Binder mutants against a bacterial WbqC-like protein

The site on this bacterial WbqC-like family protein mixes aromatic rings, arginines and exposed loop backbone. A binder has to cover greasy surface while compensating the polar groups it takes away from water. All structures and binding effects here come from computational prediction, with no laboratory measurement behind them.

Target: MIKKEIPTMRISFSQPVFIPWGGFYGRLLNSDLMIILDSTLFARGFTFVNRNRLKGPQGEIWVTVPVRKKGLGRQRIRDLRIFQPETWARKFLALLKHYYGHSFYFEQTIGELEKIISSAGANFLALTQGCTRFLADRFQVNTGFRLQSELEVENRGTDLLVELARRVGAKEVLLPHLADRHLNLDSLVRNGIKVFFLKYQPVAYPQFWGDFIPNLSALDLWLCCGPDGLKNLLKSSRVTGT

Starting binder: MSEFIDELQEEREAVGLLSADPDRADRVNLALERLLRHPAARRDPERFRRLVEAIFDSPDPEEVVADL

The predicted pose of the binder on its target:
């Protein structure tokens, strides 16, 4: 008699990120659920949370969502408010029209982004999750999302990851390639949780504006390749174990 | 410049999982911001890589970039 095997649940994690890169979607594709760490702090200084790269005639272009910071101290990402959201939105949409307006996918994409931006208003979390989920839908990525805030977990470090995994019944976690450099992963292992890593090795795809630039926002991948971006994401992603 | 940012993508996502010492996380991120704004660092890939590694390894990341 062949025993029935229960599928092992694998989760991945990310802070909310504006129009994330292919490595984000690589982890999404290779997990059953992604937990969005919206209760973690917004870092001062360099971060990809509120910024990412697109492409124009002179190479990469940084796009930043301005967030209110003055006088507010340490903020959780879920509490961030966009500074002058209508002004920013007009500039962002104009940038997309200028550099990507010739894409076959542009009109559908800009229409949906306008809806997401309008619905979000000043709510940074809503903007990032709307854009992230829009791209996941465009690439036909079926992995679900959960917010850390919905799970009501406030632990820190590896203990946060352990508690989130326990809360959703996961036995496997999929982390970014270099996570073991920055986190002591021992408590995951001690709690019977297997650790995997996603290494994103970008496979070139046709881009506008000259030579290939790796690891731009996946919005570039979508506007350049459309649904074929899924094949590129899969080919670019490698999972390794401990 | 893109090559330097590529290395930072994975490091920053790993740092984004940081939660045990948020004050250290901020010091790392401020040091990285100062490094990325430095013109000479953007033109010397090997020095840039060494400084990024020093920032992540140092108990005082801001000291790594203090003279930039």

This helical minibinder is the first working design, and each mutant is built on the working design and compared with it.

On the matter of L8->E, D26->V and L30->Y, predicted binding suffers badly. The mutant cannot be placed reliably, so its contacts are unknown. Possible costs are putting a charge beside target F46, where L8 rests, and removing D26's salt bridge to target R74.

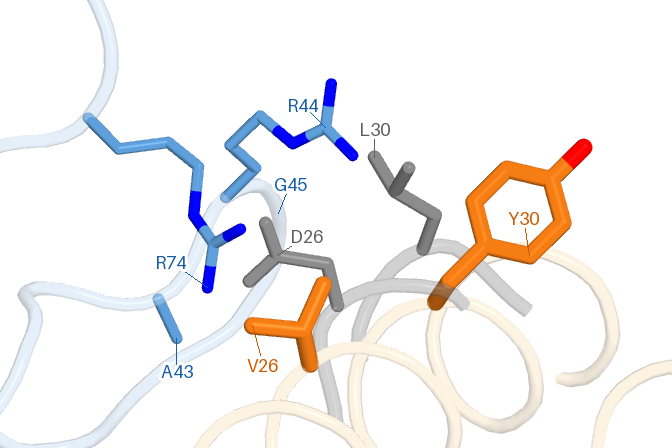
D26->V and L30->Y near target R44, G45 and R74, with old side chains gray, new ones orange and target residues blue. Here and below, any dashes link polar atoms that lie close in one sampled model; the text counts only contacts that most of the models share.

In the L18->N, S19->T and A20->S mutant, the modelled bond with the target is about as strong as in the working design. Binder loop residues N18 and T19 add hydrogen bonds to the backbone of target H182 and G157, perhaps only repaying the cost of shedding water. The mutations are not kept.

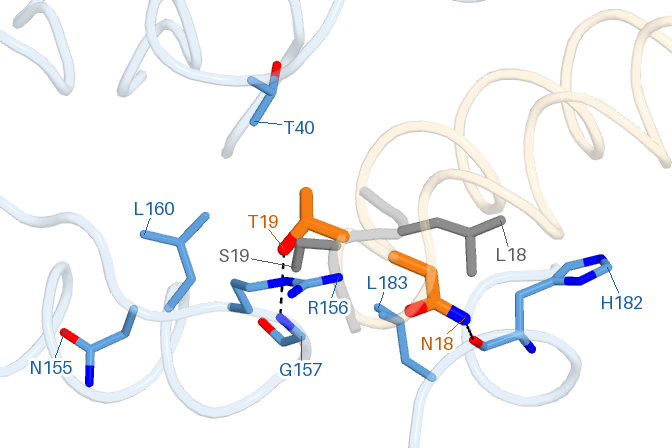
S19->T and L18->N near target T40, G157 and H182.

The A20->V, L36->P and E53->L mutant shows poorer predicted binding and no dependable pose. Proline may distort the second helix where binder L36 meets target F46, though its effect is not isolated.

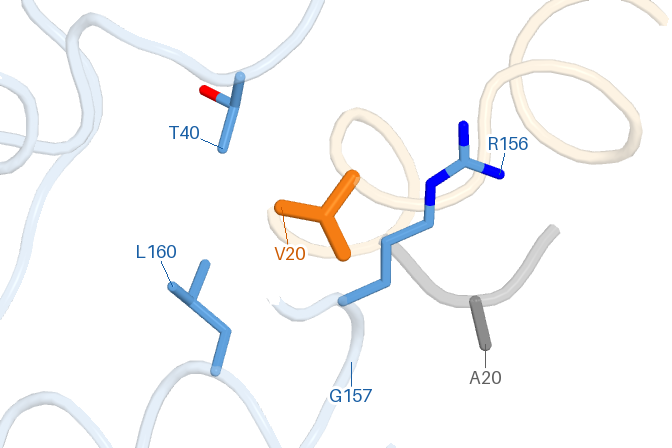
A20->V, laid onto the earlier pose, near target R156 and G157.

For Q9->M and E11->Q, the model expects binding to hold. Methionine lies against target W21 and F48 as glutamine does. Binder Q11 gives up the salt bridge to target R181 but keeps the hydrogen bond to H182. The starting design stays.

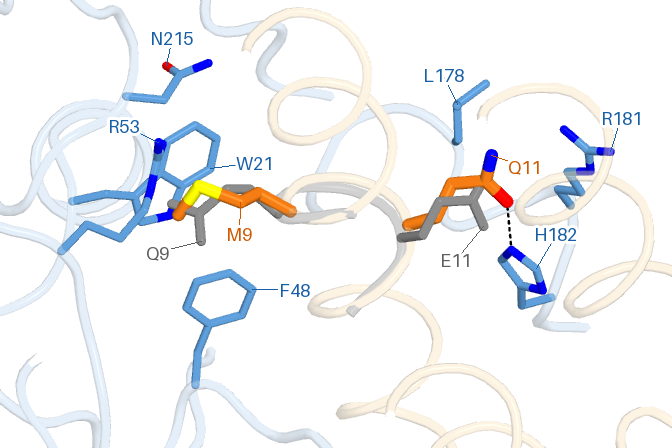
Q9->M and E11->Q near target W21, F48, R181 and H182.

Here S19->Y, D26->Y and N29->V lower predicted binding, and the pose becomes uncertain. Tyrosine cannot replace binder D26's charge pairing with target R74, and the new rings may crowd the target's loops.

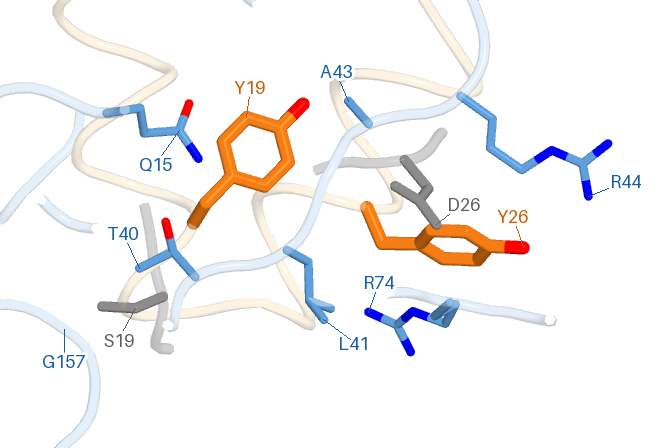
S19->Y and D26->Y near target T40, R44 and R74.

As for E11->Q, V15->A and N29->G, predicted binding improves. Binder Q11 retains the hydrogen bond to target H182, which binder A15 now grazes. Binder G29 gives up asparagine's packing against target A43 and G45 but preserves the backbone hydrogen bond to F46. These contacts do not readily explain the gain. All three mutations enter the working design.

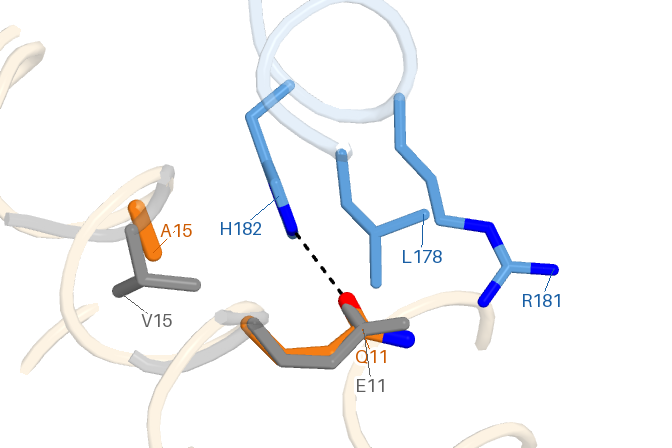
E11->Q and V15->A near target L178, R181 and H182.

In the L8->I, Q11->E and D57->S mutant, computed binding is about as strong as in the working design, which stays. Isoleucine keeps contact with target F46 but not F48. The salt bridge to target R181 passes from binder position 57 to 11, plausibly an even trade.

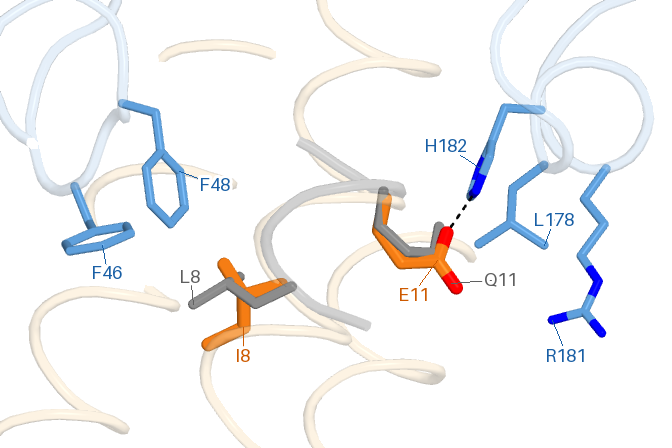
Q11->E and L8->I near target F46, F48 and R181.

The S2->L, E10->F and G29->L mutant shows far poorer predicted binding, with no trustworthy placement. Added bulk may fit badly where binder E10 lies against target W21 and L178, or where binder G29 bonds to the backbone of target F46.

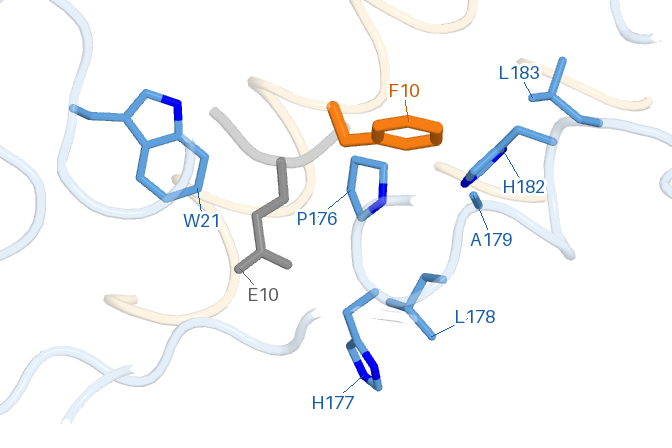
E10->F near target W21, H177 and L178.

For L17->W, A25->F and L30->H, the model expects binding to fall. Tryptophan reaches beyond leucine's partners, target F13 and P176, to S14, Q15 and L37. Yet binder Q11 loses its hydrogen bond and binder E13 its packing against target W21, so the larger ring may be displacing the first helix.

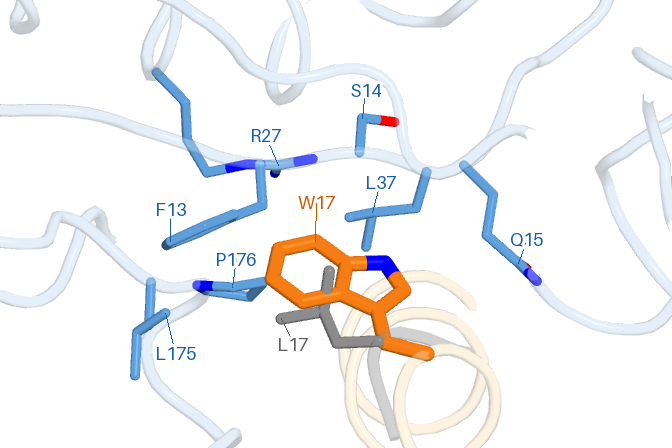
L17->W near target F13, Q15, L37 and P176.

Here L8->I, Q9->M and R12->L raise predicted binding. Position 12 trades a hydrogen bond to the backbone of target F46 for packing against F46 as well as F48, and binder M9 also reaches target N215. Aliphatic side chains suit such aromatic surface. Since I8 and M9 each appear in earlier neutral mutants, L12 or the combination is the likely cause. All three are carried forward.

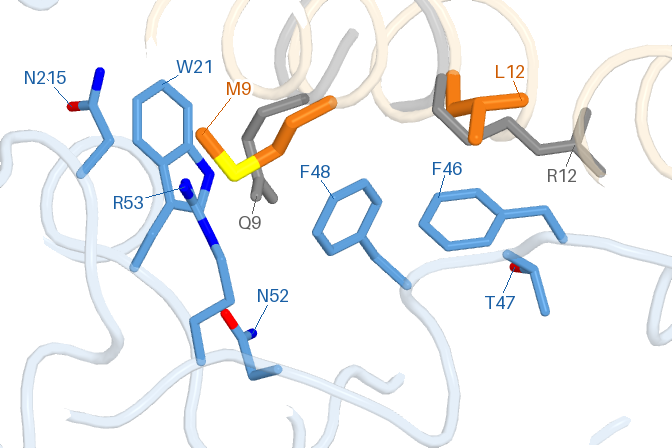
Q9->M and R12->L near target W21, F46, F48 and N215.

On the matter of S19->Y, L36->I and F56->Q, predicted binding suffers heavily. Binder position 19 shifts from target T40 to L37, while I36 still meets target F46. Binder Q56 gains a hydrogen bond to target H182 as binder Q11 loses its own. Tyrosine may be too large for this loop, though losing the F56 ring could also matter.

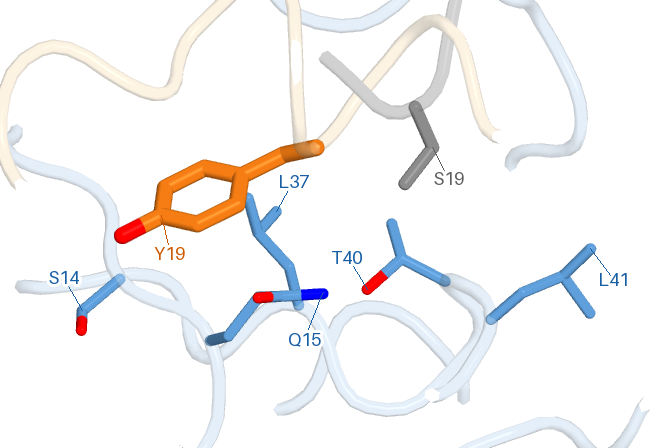
S19->Y near target Q15, L37 and T40.

In the M9->W, L18->D and L30->H mutant, the modelled bond roughly matches that of the working design, which is retained. Tryptophan leaves target W21 but touches F48 and N52 and hydrogen bonds to the backbone of N215. Aspartate only brushes leucine's former partners, target G157, H182 and L183. Gains and losses may cancel.

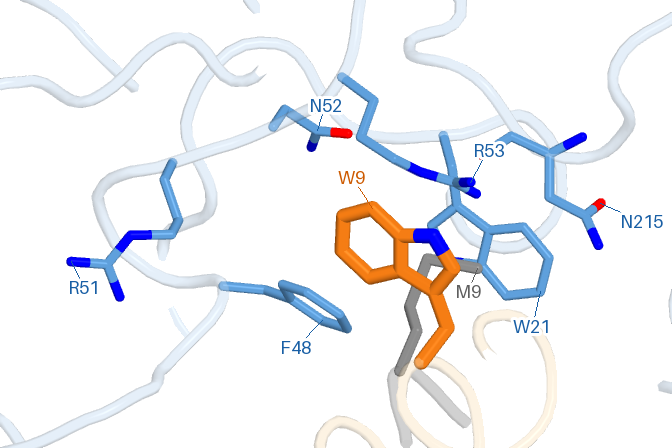
M9->W near target W21, F48, N52 and N215.

The L17->K, L30->G and L36->T mutant shows poorer predicted binding. Lysine abandons target F13 and P176 for Q15 and A43, as might be expected of a charge offered a nonpolar surface. Glycine also loses most of leucine's contact with target R44.

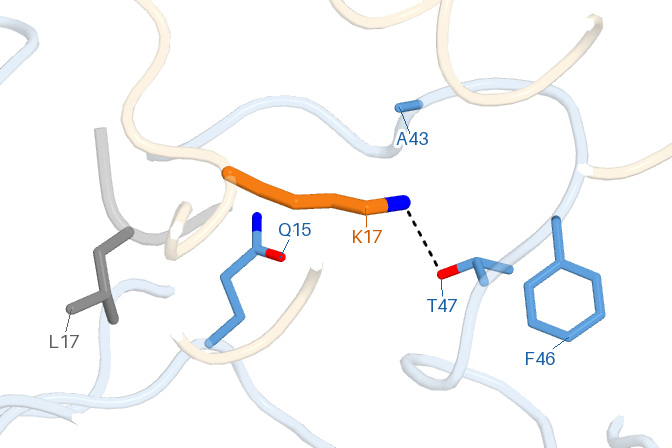
L17->K near target Q15 and A43, with the old binder laid onto the new pose.

For L18->N and D60->S, the model expects binding to rise sharply. Leucine's contacts with target G157 and H182 give way to a hydrogen bond from asparagine to the H182 backbone, while packing against target L183 remains. Binder A14 also settles against target H182. Position 60 has no lasting target contact before or after, which points toward N18, but the earlier mutant containing N18 is neutral, so context or S60 may contribute. Both mutations join the working design.

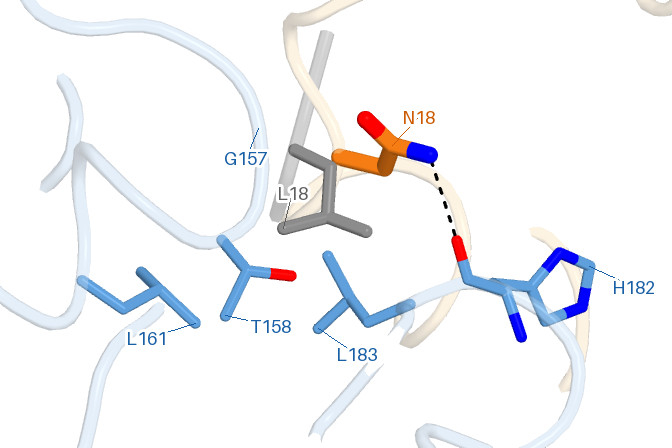
L18->N near target G157, H182 and L183.

Here D6->S, Q11->E and S19->L lower predicted binding. Binder S6 keeps the hydrogen bond to target N215 but loses the salt bridge to R53. Binder L19 lacks the hydroxyl that bonds to target G157, although its backbone now does so. A salt bridge from binder E11 to target R181 apparently fails to compensate.

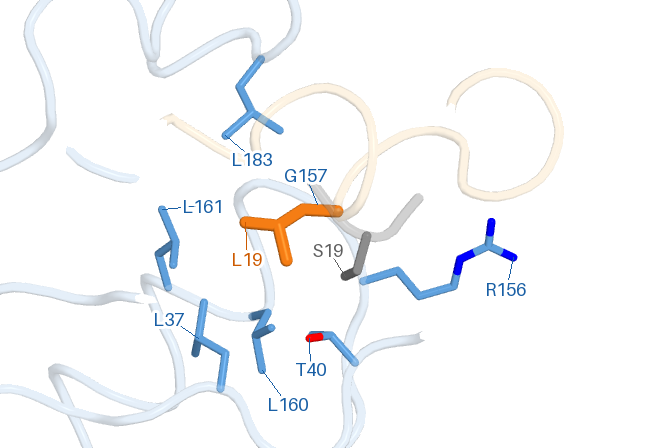
S19->L near target R156, G157 and L183.

As for I8->W, L12->N and L36->W, predicted binding suffers greatly. Binder W8 stays on target F46, but N12 leaves that ring and W36 moves from it to target W62. A polar side chain and bulkier neighbors probably spoil the nonpolar fit around it.

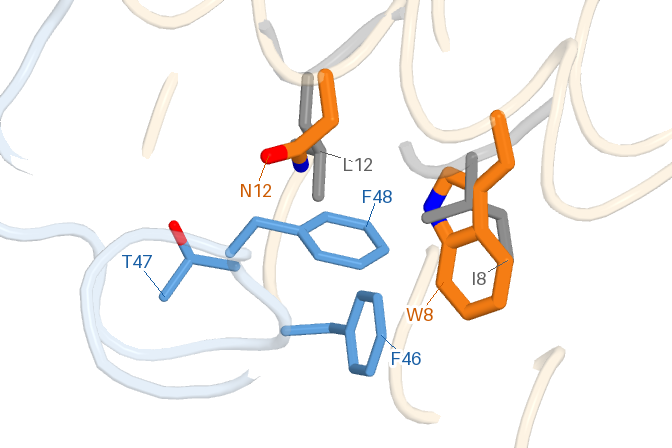
L12->N and I8->W near target F46, T47 and F48.

In the I5->T, E13->K and L30->I mutant, the computed bond is far weaker than in the working design. Lysine forfeits glutamate's hydrogen bond to target W21 and salt bridge to R27, and may be repelled by that arginine. Threonine loses isoleucine's hold on target R53 and W62, so the cost may be shared.

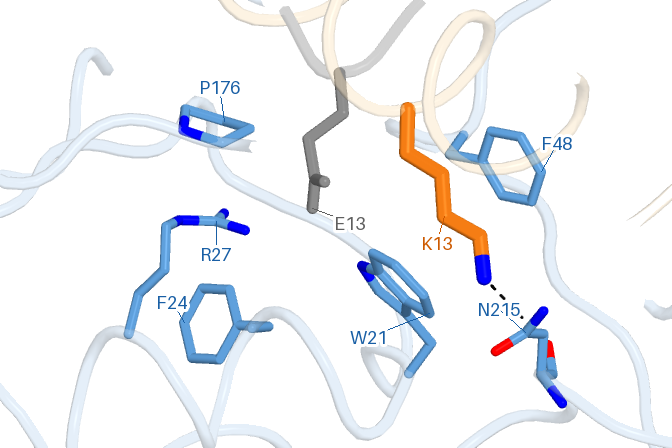
E13->K near target W21, R27 and F48.

The L12->F, N18->M and L32->F mutant shows much poorer predicted binding. Methionine touches target H182 and L183 but cannot supply asparagine's hydrogen bond. Both new phenylalanines meet target F46 while binder I8 loses it, which suggests crowding.

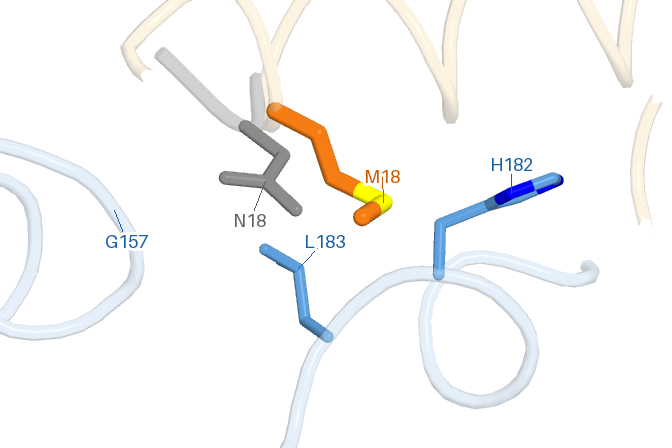
N18->M near target G157, H182 and L183.

The best design overall carries L8->I, Q9->M, E11->Q, R12->L, V15->A, L18->N, N29->G and D60->S. It is predicted to bind far better than the start, with a confidently modelled interface.

Final binder: MSEFIDEIMEQLEAAGLNSADPDRADRVGLALERLLRHPAARRDPERFRRLVEAIFDSPSPEEVVADL

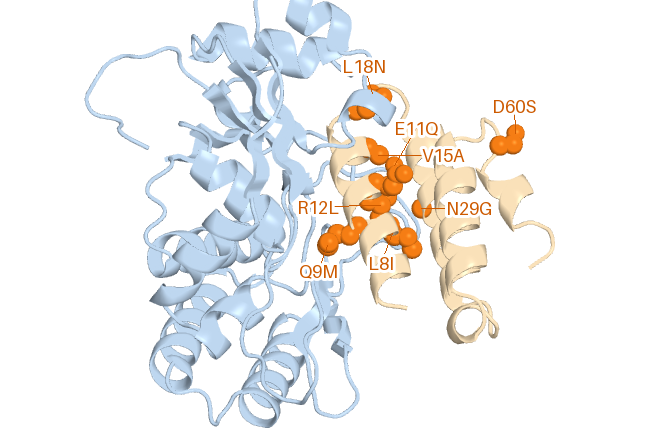
The final complex, with the target pale blue, the binder pale orange and side chains that differ from the start as orange spheres.

The predictions favor a first helix that presents medium-sized nonpolar side chains: binder I5 against target R53 and W62, binder I8 and L12 around target F46, and binder L17 against target F13 and P176. Position 9 is more permissive, and position 11 takes glutamine or glutamate. Acids at binder positions 6, 13 and 26 pair with target R53, R27 and R74 respectively, and every mutant that removes one has lower predicted binding. Small polar residues at binder positions 18 and 19 bond to the backbone of target H182 and G157, while binder G29 bonds to that of target F46.

The predictions disfavor lysine at binder position 13 or 17, bulky residues at 19, extra aromatic rings around target F46, and proline in the second helix. Because every mutation is tried alongside others, these preferences remain inferences.